# Designing an antibody Fv against ribosomal protein uL18

The target is large ribosomal subunit protein uL18 from the Parcubacteria group.

Target sequence: MKESIKNKQTRAGRRQKRVRVKLHGSSSRPRLSVFISNIHMYAQLIDDTAGKTLAHVSDQAVGTRVSHVTVLRAHDLGKKIAELARAKGIQTVVFDRGRYRYHGRVKAFTDGAREGGLTF

Starting Fv, numbered sequentially along each chain: VH: DVQLQESGPSLVKPSQTLSLTCSVTGDSIKNGSWSWIRKFPGNRLEYMGYVGAEGETDYNPSLKSRISITRDTSKNQYYLDLNSVTTEDTATYYCANYLTIYWGQGTLVTVSA VL: DIVLTQSPATLSVTPGNSVSLSCRASQSVGEDLHWYQQKSHESPRLLIKAASERDSGIPSRFSGSGSGTDFTLSINSVETEDFGMYFCQQLYDDVYTFGGGTKLEIK

In silico complex, binder last:
């Protein structure tokens, strides 16, 4: 549901402070990062302490290339990165949504990752 | 494996609230997003809405003044409340995950005086 | 809402023959069109995702094609277990919708 914007003066007087959360991944709790465009989606598990990527997967690893990434493809990607994480003994991550809003493909991806056993 | 099971009354009178429960086994409901879908007589399917892993909701605009989907993670259940029902709300109601990959068996609800 | 129109409403076929089921969207959904099978007194089962990709465990006699507004589910050499309802679904926009269904029945 969209909030109403009919009360423009109340909204203009309310300023939400931007909270900067520094996301930091480690070998035991890596940063789960996602990239989304119209035709590509991929995910990485990043150890920021060591400065290296522990695992990565693209949407092409879970299906054939399409003209745009679907929510079902995003869900499969989430399951796949969780599978790769579990193979490395990782169960807990710090999810880095980046600049993307939590809906559609991002929501489907996180549902898949949680279904695959990741906690965040 | 995730399993979903609907429960609730099979008969509801017009103007009342239809209330259904979905019991989920095989995973914790806080690990996913969960939806309700209904199939009318004549086989028309309608996606009603969902409650997400962070507690957020999104409803079919045709229902949003009447529908509420909630969850209780301690019972591993989520719920449908549909207010002010009419005979046109007679349908088989299914619980399913957000992307409709996993479905319950469905429960027929008849709205009749 | 995006309206999905399925045709025909009923399709009678002798087992062993092949059939094609149509789904047309009122506006483009790209490849975000999915196919479900529902047999009597069962819940729907996902067959085809993203217009053409078979879900895990779906027999190869099922195939899907199309993009944008026009989509086809094909069943090569229909088997007796294939009879039932078939629905298309779009997950392109926030209001998910289904087609009206095609009933596949024995001739």
């Amino acid at each position: 549901m969209k909030e109403s914007i009919k009360n423009k003066q109340t909204r203009a007087g309310r300023r939400q402070k931007r909270v900067r959360v520094k996301l930091h991944g480690s070998s035991s709790r890596p940063r789960l990062s996602v990239f989304i465009s119209n035709i590509h989606m991929y995910a990485q598990l990043i150890d920021d302490t060591a400065g290296k990527t522990l695992a990565h997967v693209s949407d092409q690893a879970v299906g054939t290339r399409v003209s745009h990434v679907t929510v079902l493809r995003a869900h499969d990607l989430g399951k796949k990165i969780a599978e790769l994480a579990r193979a490395k003994g990782i169960q807990t991550v710090v999810f880095d949504r980046g600049r993307y809003r939590y809906h559609g493909r991002v929501k489907a991806f996180t549902d898949g990752a949680r279904e695959g056993g990741l906690t965040f | 494996d995730v399993q979903l099971q609907e429960s609730g009354p099979s008969l509801v009178k017009p103007s009342q609230t239809l209330s259904l429960t979905c019991s989920v086994t095989g995973d914790s409901i806080k690990n996913g997003s969960w939806s309700w879908i209904r199939k009318f007589p004549g086989n028309r399917l309608e996606y009603m809405g969902y409650v997400g892993a962070e507690g957020e909701t999104d409803y079919n605009p045709s229902l949003k003044s009447r529908i509420s989907i909630t969850r209780d993670t301690s019972k591993n259940q989520y719920y449908l409340d549909l207010n002010s029902v009419t005979t046109e709300d007679t349908a088989t109601y299914y619980c399913a995950n957000y992307l409709t990959i996993y479905w319950g068996q469905g429960t027929l609800v008849t709205v009749s005086a | 809402d995006i309206v999905l129109t399925q045709s025909p409403a009923t399709l009678s076929v002798t087992p062993g023959n092949s059939v094609s089921l149509s789904c047309r969207a009122s506006q483009s959904v790209g490849e975000d069109l999915h196919w479900y099978q529902q047999k009597s007194h069962e819940s729907p089962r996902l067959l085809i995702k993203a217009a053409s990709e078979r879900d895990s465990g779906i027999p190869s006699r099922f195939s899907g094609s199309g993009s944008g507004t026009d989509f086809t589910l094909s069943i090569n050499s229909v088997e007796t277990e294939d009879f039932g309802m078939y629905f298309c679904q779009q997950l392109y926009d926030d209001v998910y919708t289904f087609g009206g269904g095609t009933k596949l029945e024995i001739k």

All structures and binding outcomes here are computational predictions, and none has been measured.

## Design 1

What does heavy-chain Asp27Asn do?

Result: The modelled interface improves. In CDR-H1, Asp27 only grazes target Glu115, whereas Asn27 hydrogen-bonds to its backbone. The amide supplies a donor and probably relieves repulsion between acids. This becomes the best design so far.

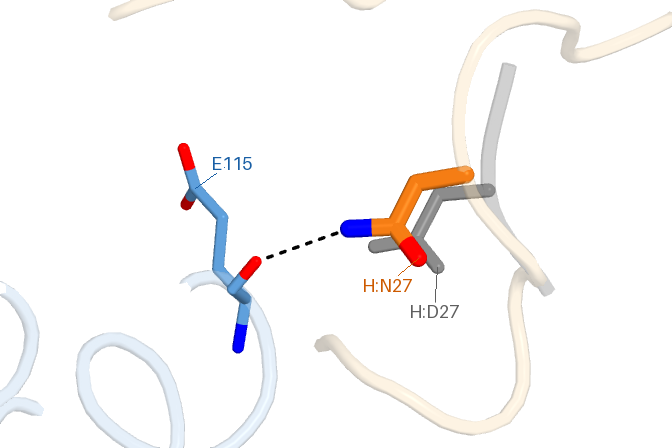
Heavy-chain Asp27Asn beside target Glu115, with the old side chain gray, the new one orange and target residues blue. These views use one predicted model apiece and draw its polar contacts as dashes; the text follows the consensus of the predictions, so the two can differ.

## Design 2

How does heavy-chain Asn31Gly fare?

Result: It is predicted to be tolerated, without gain, and is not kept. CDR-H1 Asn31 rests against target Arg114 and shares a backbone hydrogen bond with Glu115; glycine only skims Asp111 and Arg114. Heavy-chain Ala53 and Glu54 also lose Arg114, but a new hydrogen bond from heavy-chain Tyr98 to the target's Gly104 backbone may compensate.

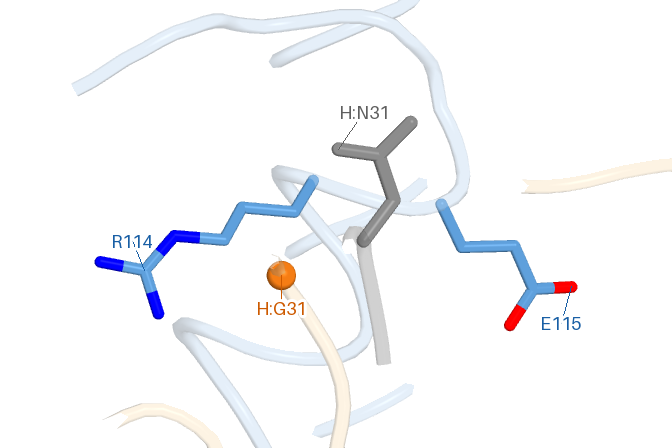
Heavy-chain Asn31Gly with target Arg114 and Glu115.

## Design 3

What follows from heavy-chain Glu54Asn/light-chain Tyr96Arg?

Result: The pair scores above the best design so far and replaces it. In CDR-H2, position 54 trades contact with target Tyr102 and a salt bridge to Arg114 for a hydrogen bond to Arg114. Neither residue at CDR-L3 position 96 touches the target steadily. Light-chain Asp32 gains a hydrogen bond to the target's Val71 backbone, while CDR-H3 loses contacts with Leu72, His75 and Glu115. Neither substitution can be credited alone.

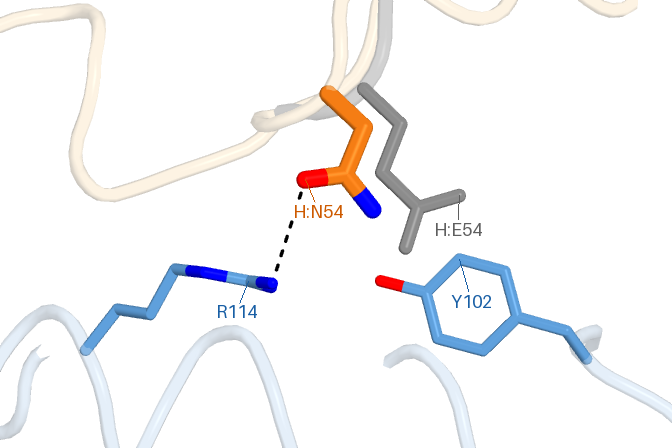
Heavy-chain Glu54Asn with target Tyr102 and Arg114.

## Design 4

What happens with heavy-chain Asn27His/light-chain Glu31Thr/light-chain Ala50Trp?

Result: The modelled interface deteriorates sharply, and the Fv cannot be placed reliably. Beforehand, Asn27 lies at the edge of target Glu115, CDR-L1 Glu31 hydrogen-bonds to Ser67 and the His68 backbone, and CDR-L2 Ala50 brushes Thr70 and Leu72. Tryptophan may crowd that spot, but the cause is unresolved.

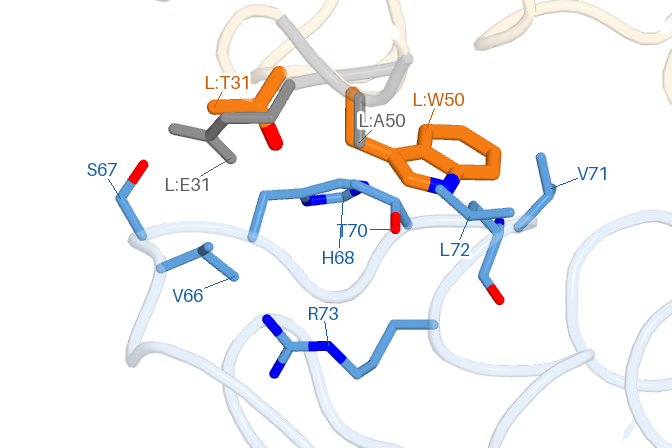
Light-chain Glu31Thr/Ala50Trp laid onto the earlier design's pose, near target Ser67, His68, Thr70 and Leu72.

## Design 5

Where does heavy-chain Asn31Ser/Leu99Ala lead?

Result: It scores far below the best design so far. Ser31 preserves the contact with target Arg114, though heavy-chain Asn54 loses its hydrogen bond there. In CDR-H3, Leu99 covers target Val71 and His75, while alanine reaches only His75. Lost hydrophobic burial is a plausible cost, which new contacts elsewhere apparently fail to offset.

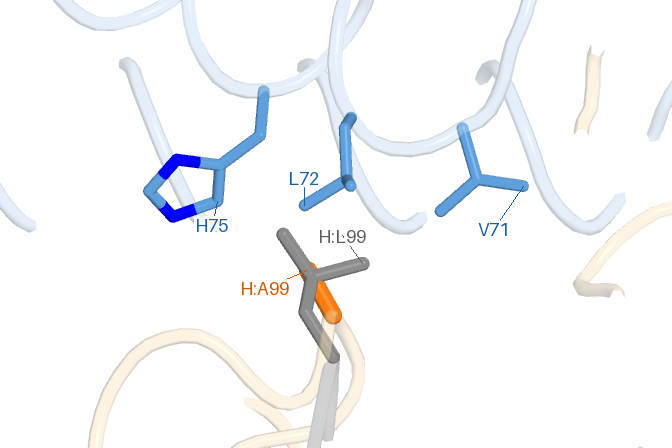
Heavy-chain Leu99Ala with target Val71, Leu72 and His75.

## Design 6

What is the effect of heavy-chain Gly32Met/light-chain Glu53Leu/light-chain Asp94Glu?

Result: The combination is predicted to be severely damaging. Gly32 grazes target Asp111, whereas methionine lies against Glu115. CDR-L2 position 53 stays marginal to target Leu72, as does CDR-L3 position 94 to His103 and Gly104. These contacts do not explain the decline.

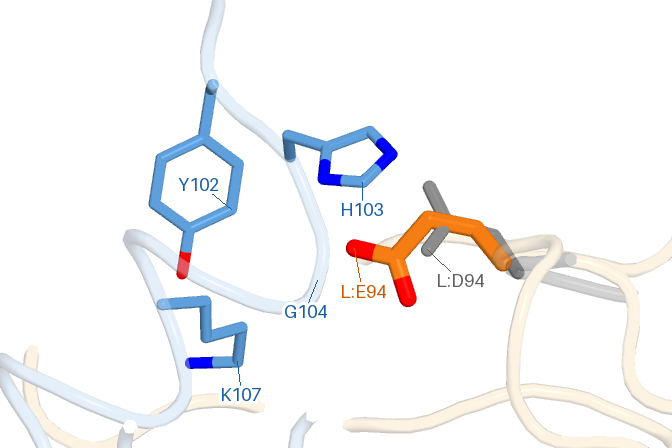
Light-chain Asp94Glu with target Tyr102, His103, Gly104 and Lys107.

## Design 7

How does heavy-chain Ile101Thr/light-chain Glu31Phe compare?

Result: The modelled interface deteriorates. CDR-H3 position 101 has no lasting target contact with either residue. Phe31 leans on target His68 but cannot make glutamate's hydrogen bonds to Ser67 and the His68 backbone. An aromatic ring may suit this polar loop poorly, although Thr101 could contribute indirectly.

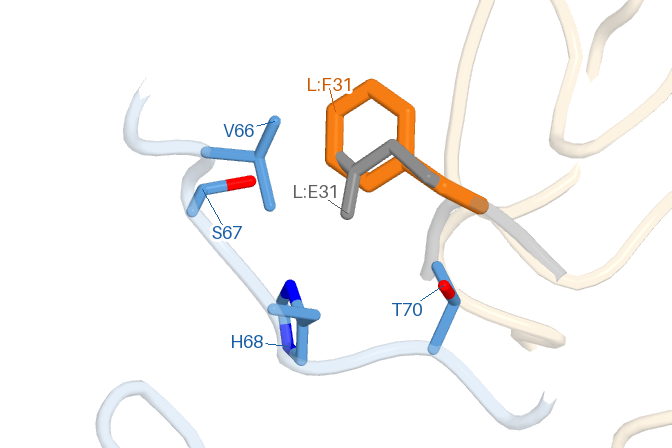
Light-chain Glu31Phe with target Ser67, His68 and Thr70.

## Design 8

What comes of heavy-chain Asn31Gln/heavy-chain Tyr98Phe/light-chain Asp32Glu?

Result: The design scores far below the best design so far, with no dependable binding geometry. Previously, Asn31 meets target Arg114, CDR-H3 Tyr98 contacts Lys107 and Ala108, and CDR-L1 Asp32 sits against Thr70 while hydrogen-bonding to the Val71 backbone. Lengthening two side chains and removing a hydroxyl are conservative changes, yet together they may upset a close fit.

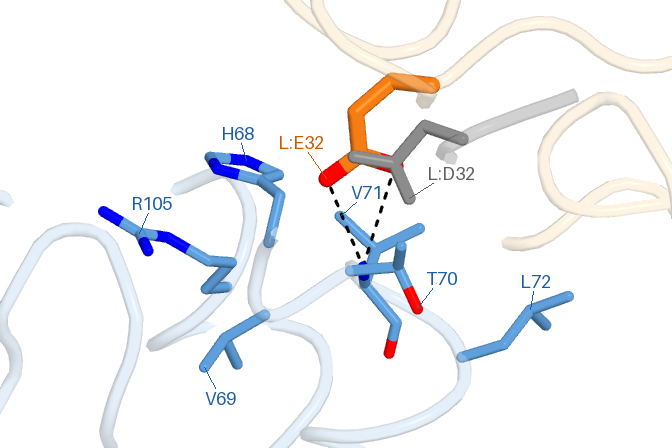
Light-chain Asp32Glu with target Thr70, Val71 and Leu72.

## Design 9

What happens with heavy-chain Asn31Gly/heavy-chain Gly32Pro/light-chain Asp55Asn?

Result: The set is predicted to be advantageous and becomes the best design so far. Gly31 largely releases target Arg114, while Pro32 settles against Glu115, replacing glycine's faint contact with Asp111. CDR-L2 position 55 remains without steady contact.

Heavy-chain Asn54 switches its hydrogen bond from target Arg114 to the Phe120 backbone, heavy-chain Glu56 gains one to Tyr102, and heavy-chain Tyr98 reaches Asp111. Heavy-chain Leu99 and light-chain Leu91 draw away from Val71. Proline may favorably shape CDR-H1, but its contribution is not isolated.

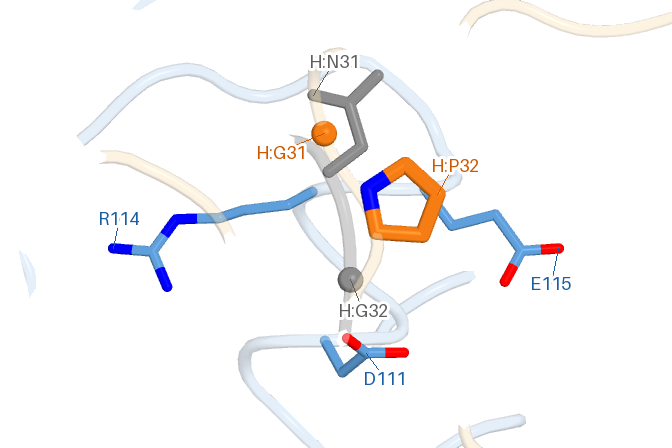
Heavy-chain Asn31Gly/Gly32Pro with target Asp111, Arg114 and Glu115.

## Design 10

How does heavy-chain Glu56Trp/light-chain Glu31Ser/light-chain Asp94Leu fare?

Result: Predicted binding deteriorates steeply, leaving the arrangement of the complex uncertain. Three acidic side chains disappear: CDR-H2 Glu56, which engages target Tyr102 and forms a salt bridge with Lys107; Glu31, which hydrogen-bonds to Ser67; and Asp94, which contacts His103 and hydrogen-bonds to the Gly104 backbone. Hydrophobic residues at 56 and 94 probably match these polar partners badly.

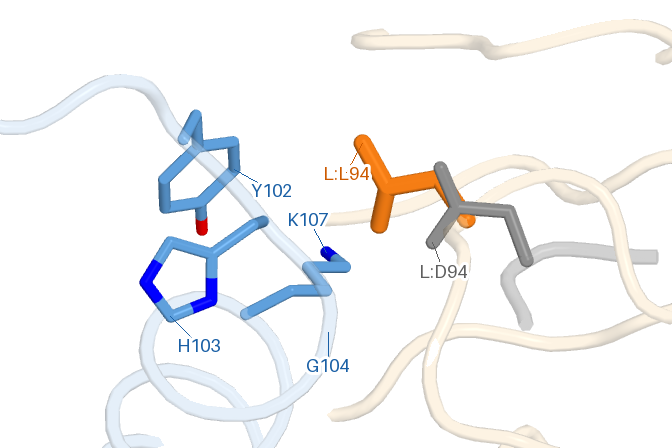
Light-chain Asp94Leu with target Tyr102, His103, Gly104 and Lys107.

## Design 11

What does heavy-chain Tyr98Ala/light-chain Asp32Phe/light-chain Leu91Asn do?

Result: It is predicted to be highly damaging, and no credible complex emerges. Alanine removes the ring that lies against target Lys107, Ala108 and Asp111. Phenylalanine adds bulk beside Thr70 and cannot reproduce Asp32's hydrogen bond to the Val71 backbone. CDR-L3 Leu91 only brushes Val71 beforehand. Any of these changes could contribute.

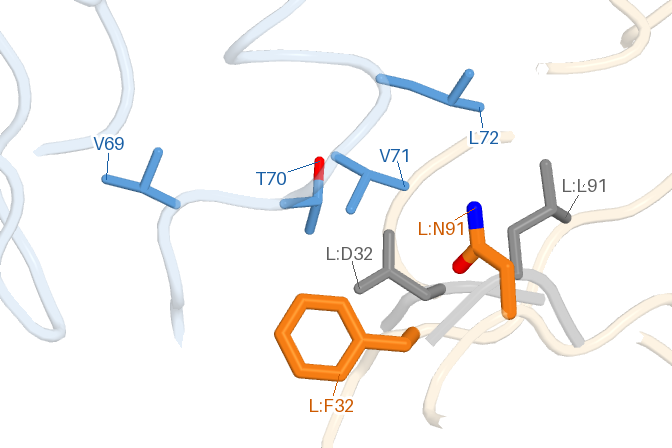
Light-chain Asp32Phe/Leu91Asn with target Thr70, Val71 and Leu72.

## Design 12

What follows from heavy-chain Asn54Val/light-chain Glu31Thr/light-chain Lys49Phe?

Result: The modelled interface deteriorates greatly, and the Fv's position is unreliable. Valine cannot make Asn54's hydrogen bond to the target's Phe120 backbone, threonine may fall short of Ser67, and a rigid ring replaces the flexible framework lysine against Leu72. Their separate effects are unknown.

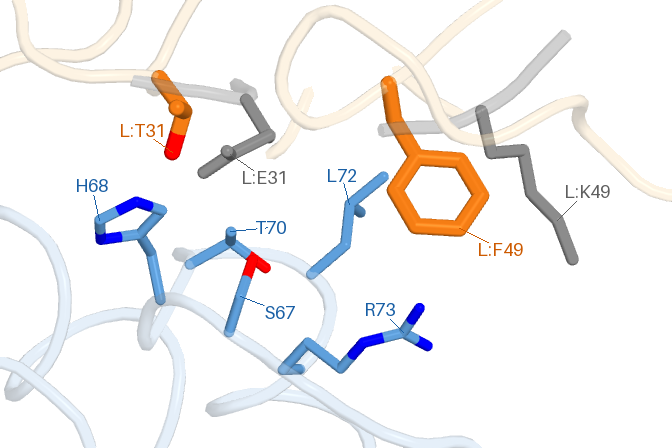
Light-chain Glu31Thr/Lys49Phe with target Ser67, His68, Leu72 and Arg73.

## Design 13

What is the effect of heavy-chain Tyr50Leu?

Result: It scores about level with the best design so far and is not adopted. CDR-H2 Tyr50 rests against target Lys107; leucine makes no steady contact. Heavy-chain Ser33, Asn54 and Glu56 lose hydrogen bonds to target Lys107, Phe120 and Tyr102, respectively. However, heavy-chain Asp58 gains a salt bridge with Lys107, which may balance the losses.

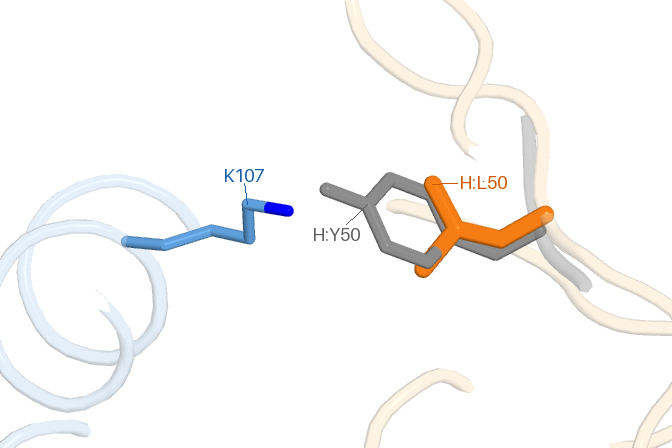
Heavy-chain Tyr50Leu with target Lys107.

## Design 14

How does heavy-chain Tyr98Phe compare?

Result: The substitution is predicted to be damaging. Both rings contact target Lys107, Ala108 and Asp111, so the contacts do not explain the difference. Since only the hydroxyl is removed, its polarity appears useful here.

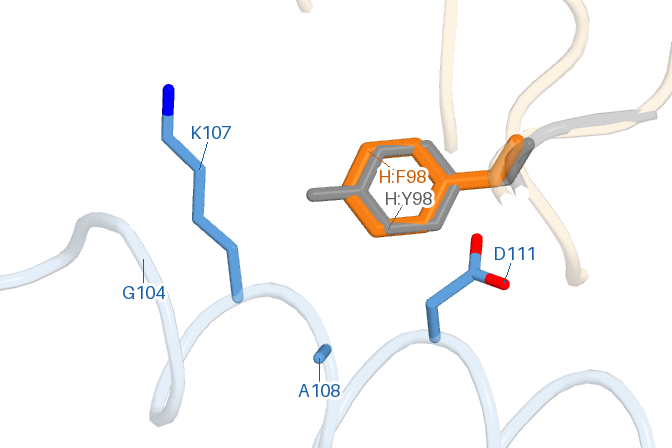
Heavy-chain Tyr98Phe with target Gly104, Lys107, Ala108 and Asp111.

## Design 15

Where does heavy-chain Glu56Asp/light-chain Glu31Gly lead?

Result: The modelled interface holds roughly steady, and the best design so far stays. Asp56 keeps the salt bridge with target Lys107 but loses Tyr102. Gly31 gives up the hydrogen bond to Ser67 and only skims His68 and Thr70. Both lost interactions seem dispensable in this setting.

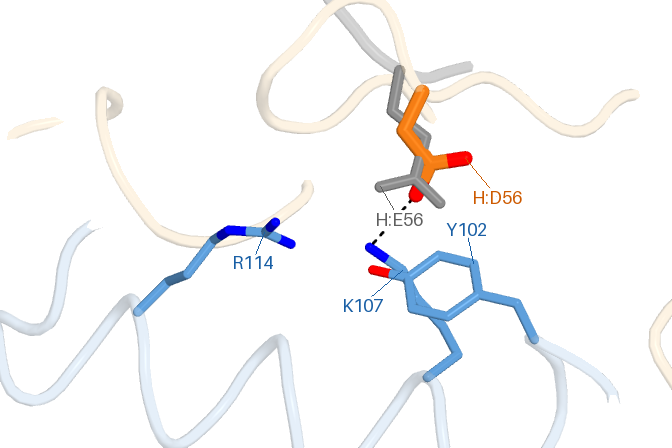
Heavy-chain Glu56Asp with target Tyr102, Lys107 and Arg114.

## Design 16

What comes of heavy-chain Gly31Tyr/Pro32Val/Asn54Asp?

Result: It scores far below the best design so far. Tyr31 gains contact and a backbone hydrogen bond with target Arg114, and Val32 touches Asp111 as well as Glu115. However, Asp54 loses the hydrogen bond to the Phe120 backbone and only grazes Tyr102. Heavy-chain Ala53, Glu56 and Tyr98 also lose interactions, and light-chain Glu53 approaches the like-charged target Asp76. The local gains may come at the expense of the wider fit.

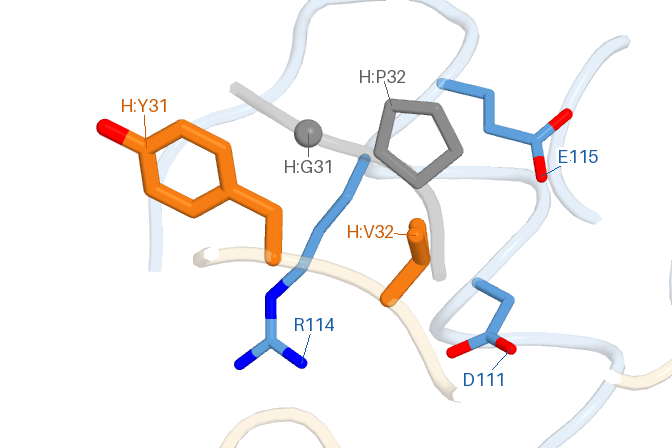
Heavy-chain Gly31Tyr/Pro32Val with target Asp111, Arg114 and Glu115.

## Design 17

What does heavy-chain Glu56Asp do alone?

Result: It is predicted to be tolerated, with no clear benefit, and is not carried forward. The shorter side chain lies less closely against target Tyr102 and Lys107 but retains the hydrogen bond to the former and the salt bridge to the latter. The carboxylate seems to matter more than its reach.

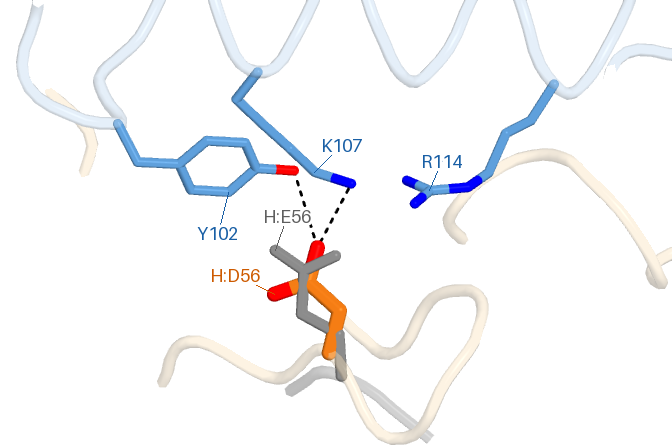
Heavy-chain Glu56Asp with target Tyr102, Lys107 and Arg114.

## Design 18

How does heavy-chain Pro32Ala/light-chain Glu31Gly fare?

Result: The modelled interface deteriorates markedly. Ala32 still touches target Glu115, and Gly31 again loses Ser67. Heavy-chain Ser33 and Asn54 lose backbone-mediated hydrogen bonds with Asp111 and Phe120, respectively, and heavy-chain Glu56 loosens against Tyr102. Because Glu31Gly is tolerated in design 15, suspicion falls on Pro32Ala, perhaps through lost loop rigidity, though the pairing could matter.

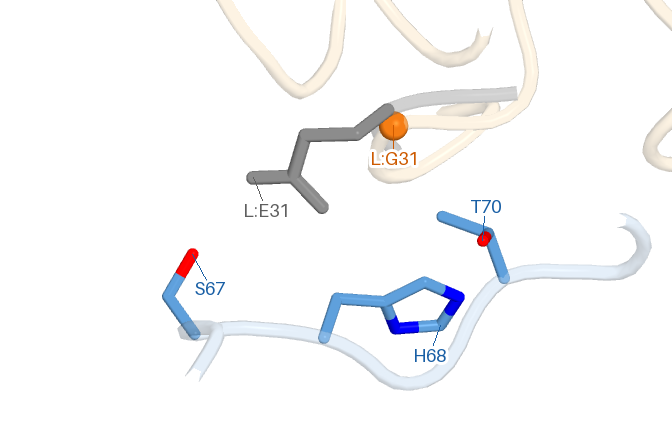
Light-chain Glu31Gly with target Ser67, His68 and Thr70.

## What this target wants from a binder

Design 9 is the best overall, with a confidently modelled interface that scores far above the start. It carries heavy-chain Asp27Asn/Asn31Gly/Gly32Pro/Glu54Asn and light-chain Asp55Asn/Tyr96Arg.

Final Fv: VH: DVQLQESGPSLVKPSQTLSLTCSVTGNSIKGPSWSWIRKFPGNRLEYMGYVGANGETDYNPSLKSRISITRDTSKNQYYLDLNSVTTEDTATYYCANYLTIYWGQGTLVTVSA VL: DIVLTQSPATLSVTPGNSVSLSCRASQSVGEDLHWYQQKSHESPRLLIKAASERNSGIPSRFSGSGSGTDFTLSINSVETEDFGMYFCQQLYDDVRTFGGGTKLEIK

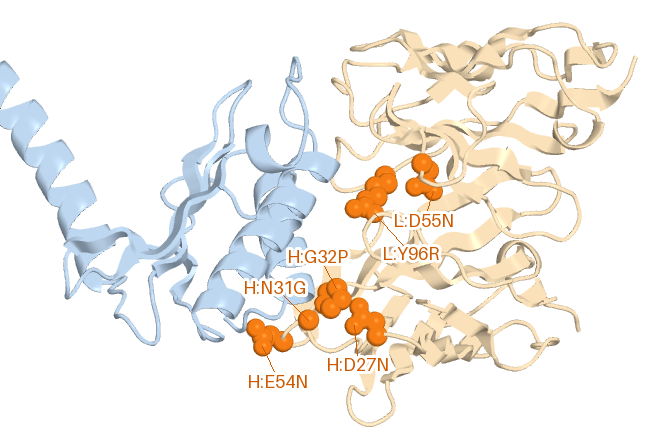
The final complex, with the target pale blue, the binder pale orange and side chains that differ from the start as orange spheres.

Along the target helix from Lys107 to Glu115, the predictions favor heavy-chain Tyr98 with its hydroxyl, Ser33 hydrogen-bonding to Lys107 and Asp111, and Pro32 against Glu115. Asparagine is preferred to aspartate at heavy-chain 27. Either acid at heavy-chain 56 pairs with target Lys107, while heavy-chain 50 accepts tyrosine or leucine. The best design also places heavy-chain Asn54 at the target's Phe120 backbone.

Elsewhere, the predictions favor keeping heavy-chain Leu99 against target His75, light-chain Lys49 and Ala50 against Leu72, and the short light-chain Asp32 and Asp94 at the Val71 and Gly104 backbones. These preferences are less certain because they come from combined substitutions. Light-chain 31 can give up its hydrogen bond to target Ser67.

The predictions argue against removing the heavy-chain Tyr98 hydroxyl and, more tentatively, against replacing Pro32, shrinking Leu99 or putting bulky hydrophobic side chains where acids meet the target's polar groups.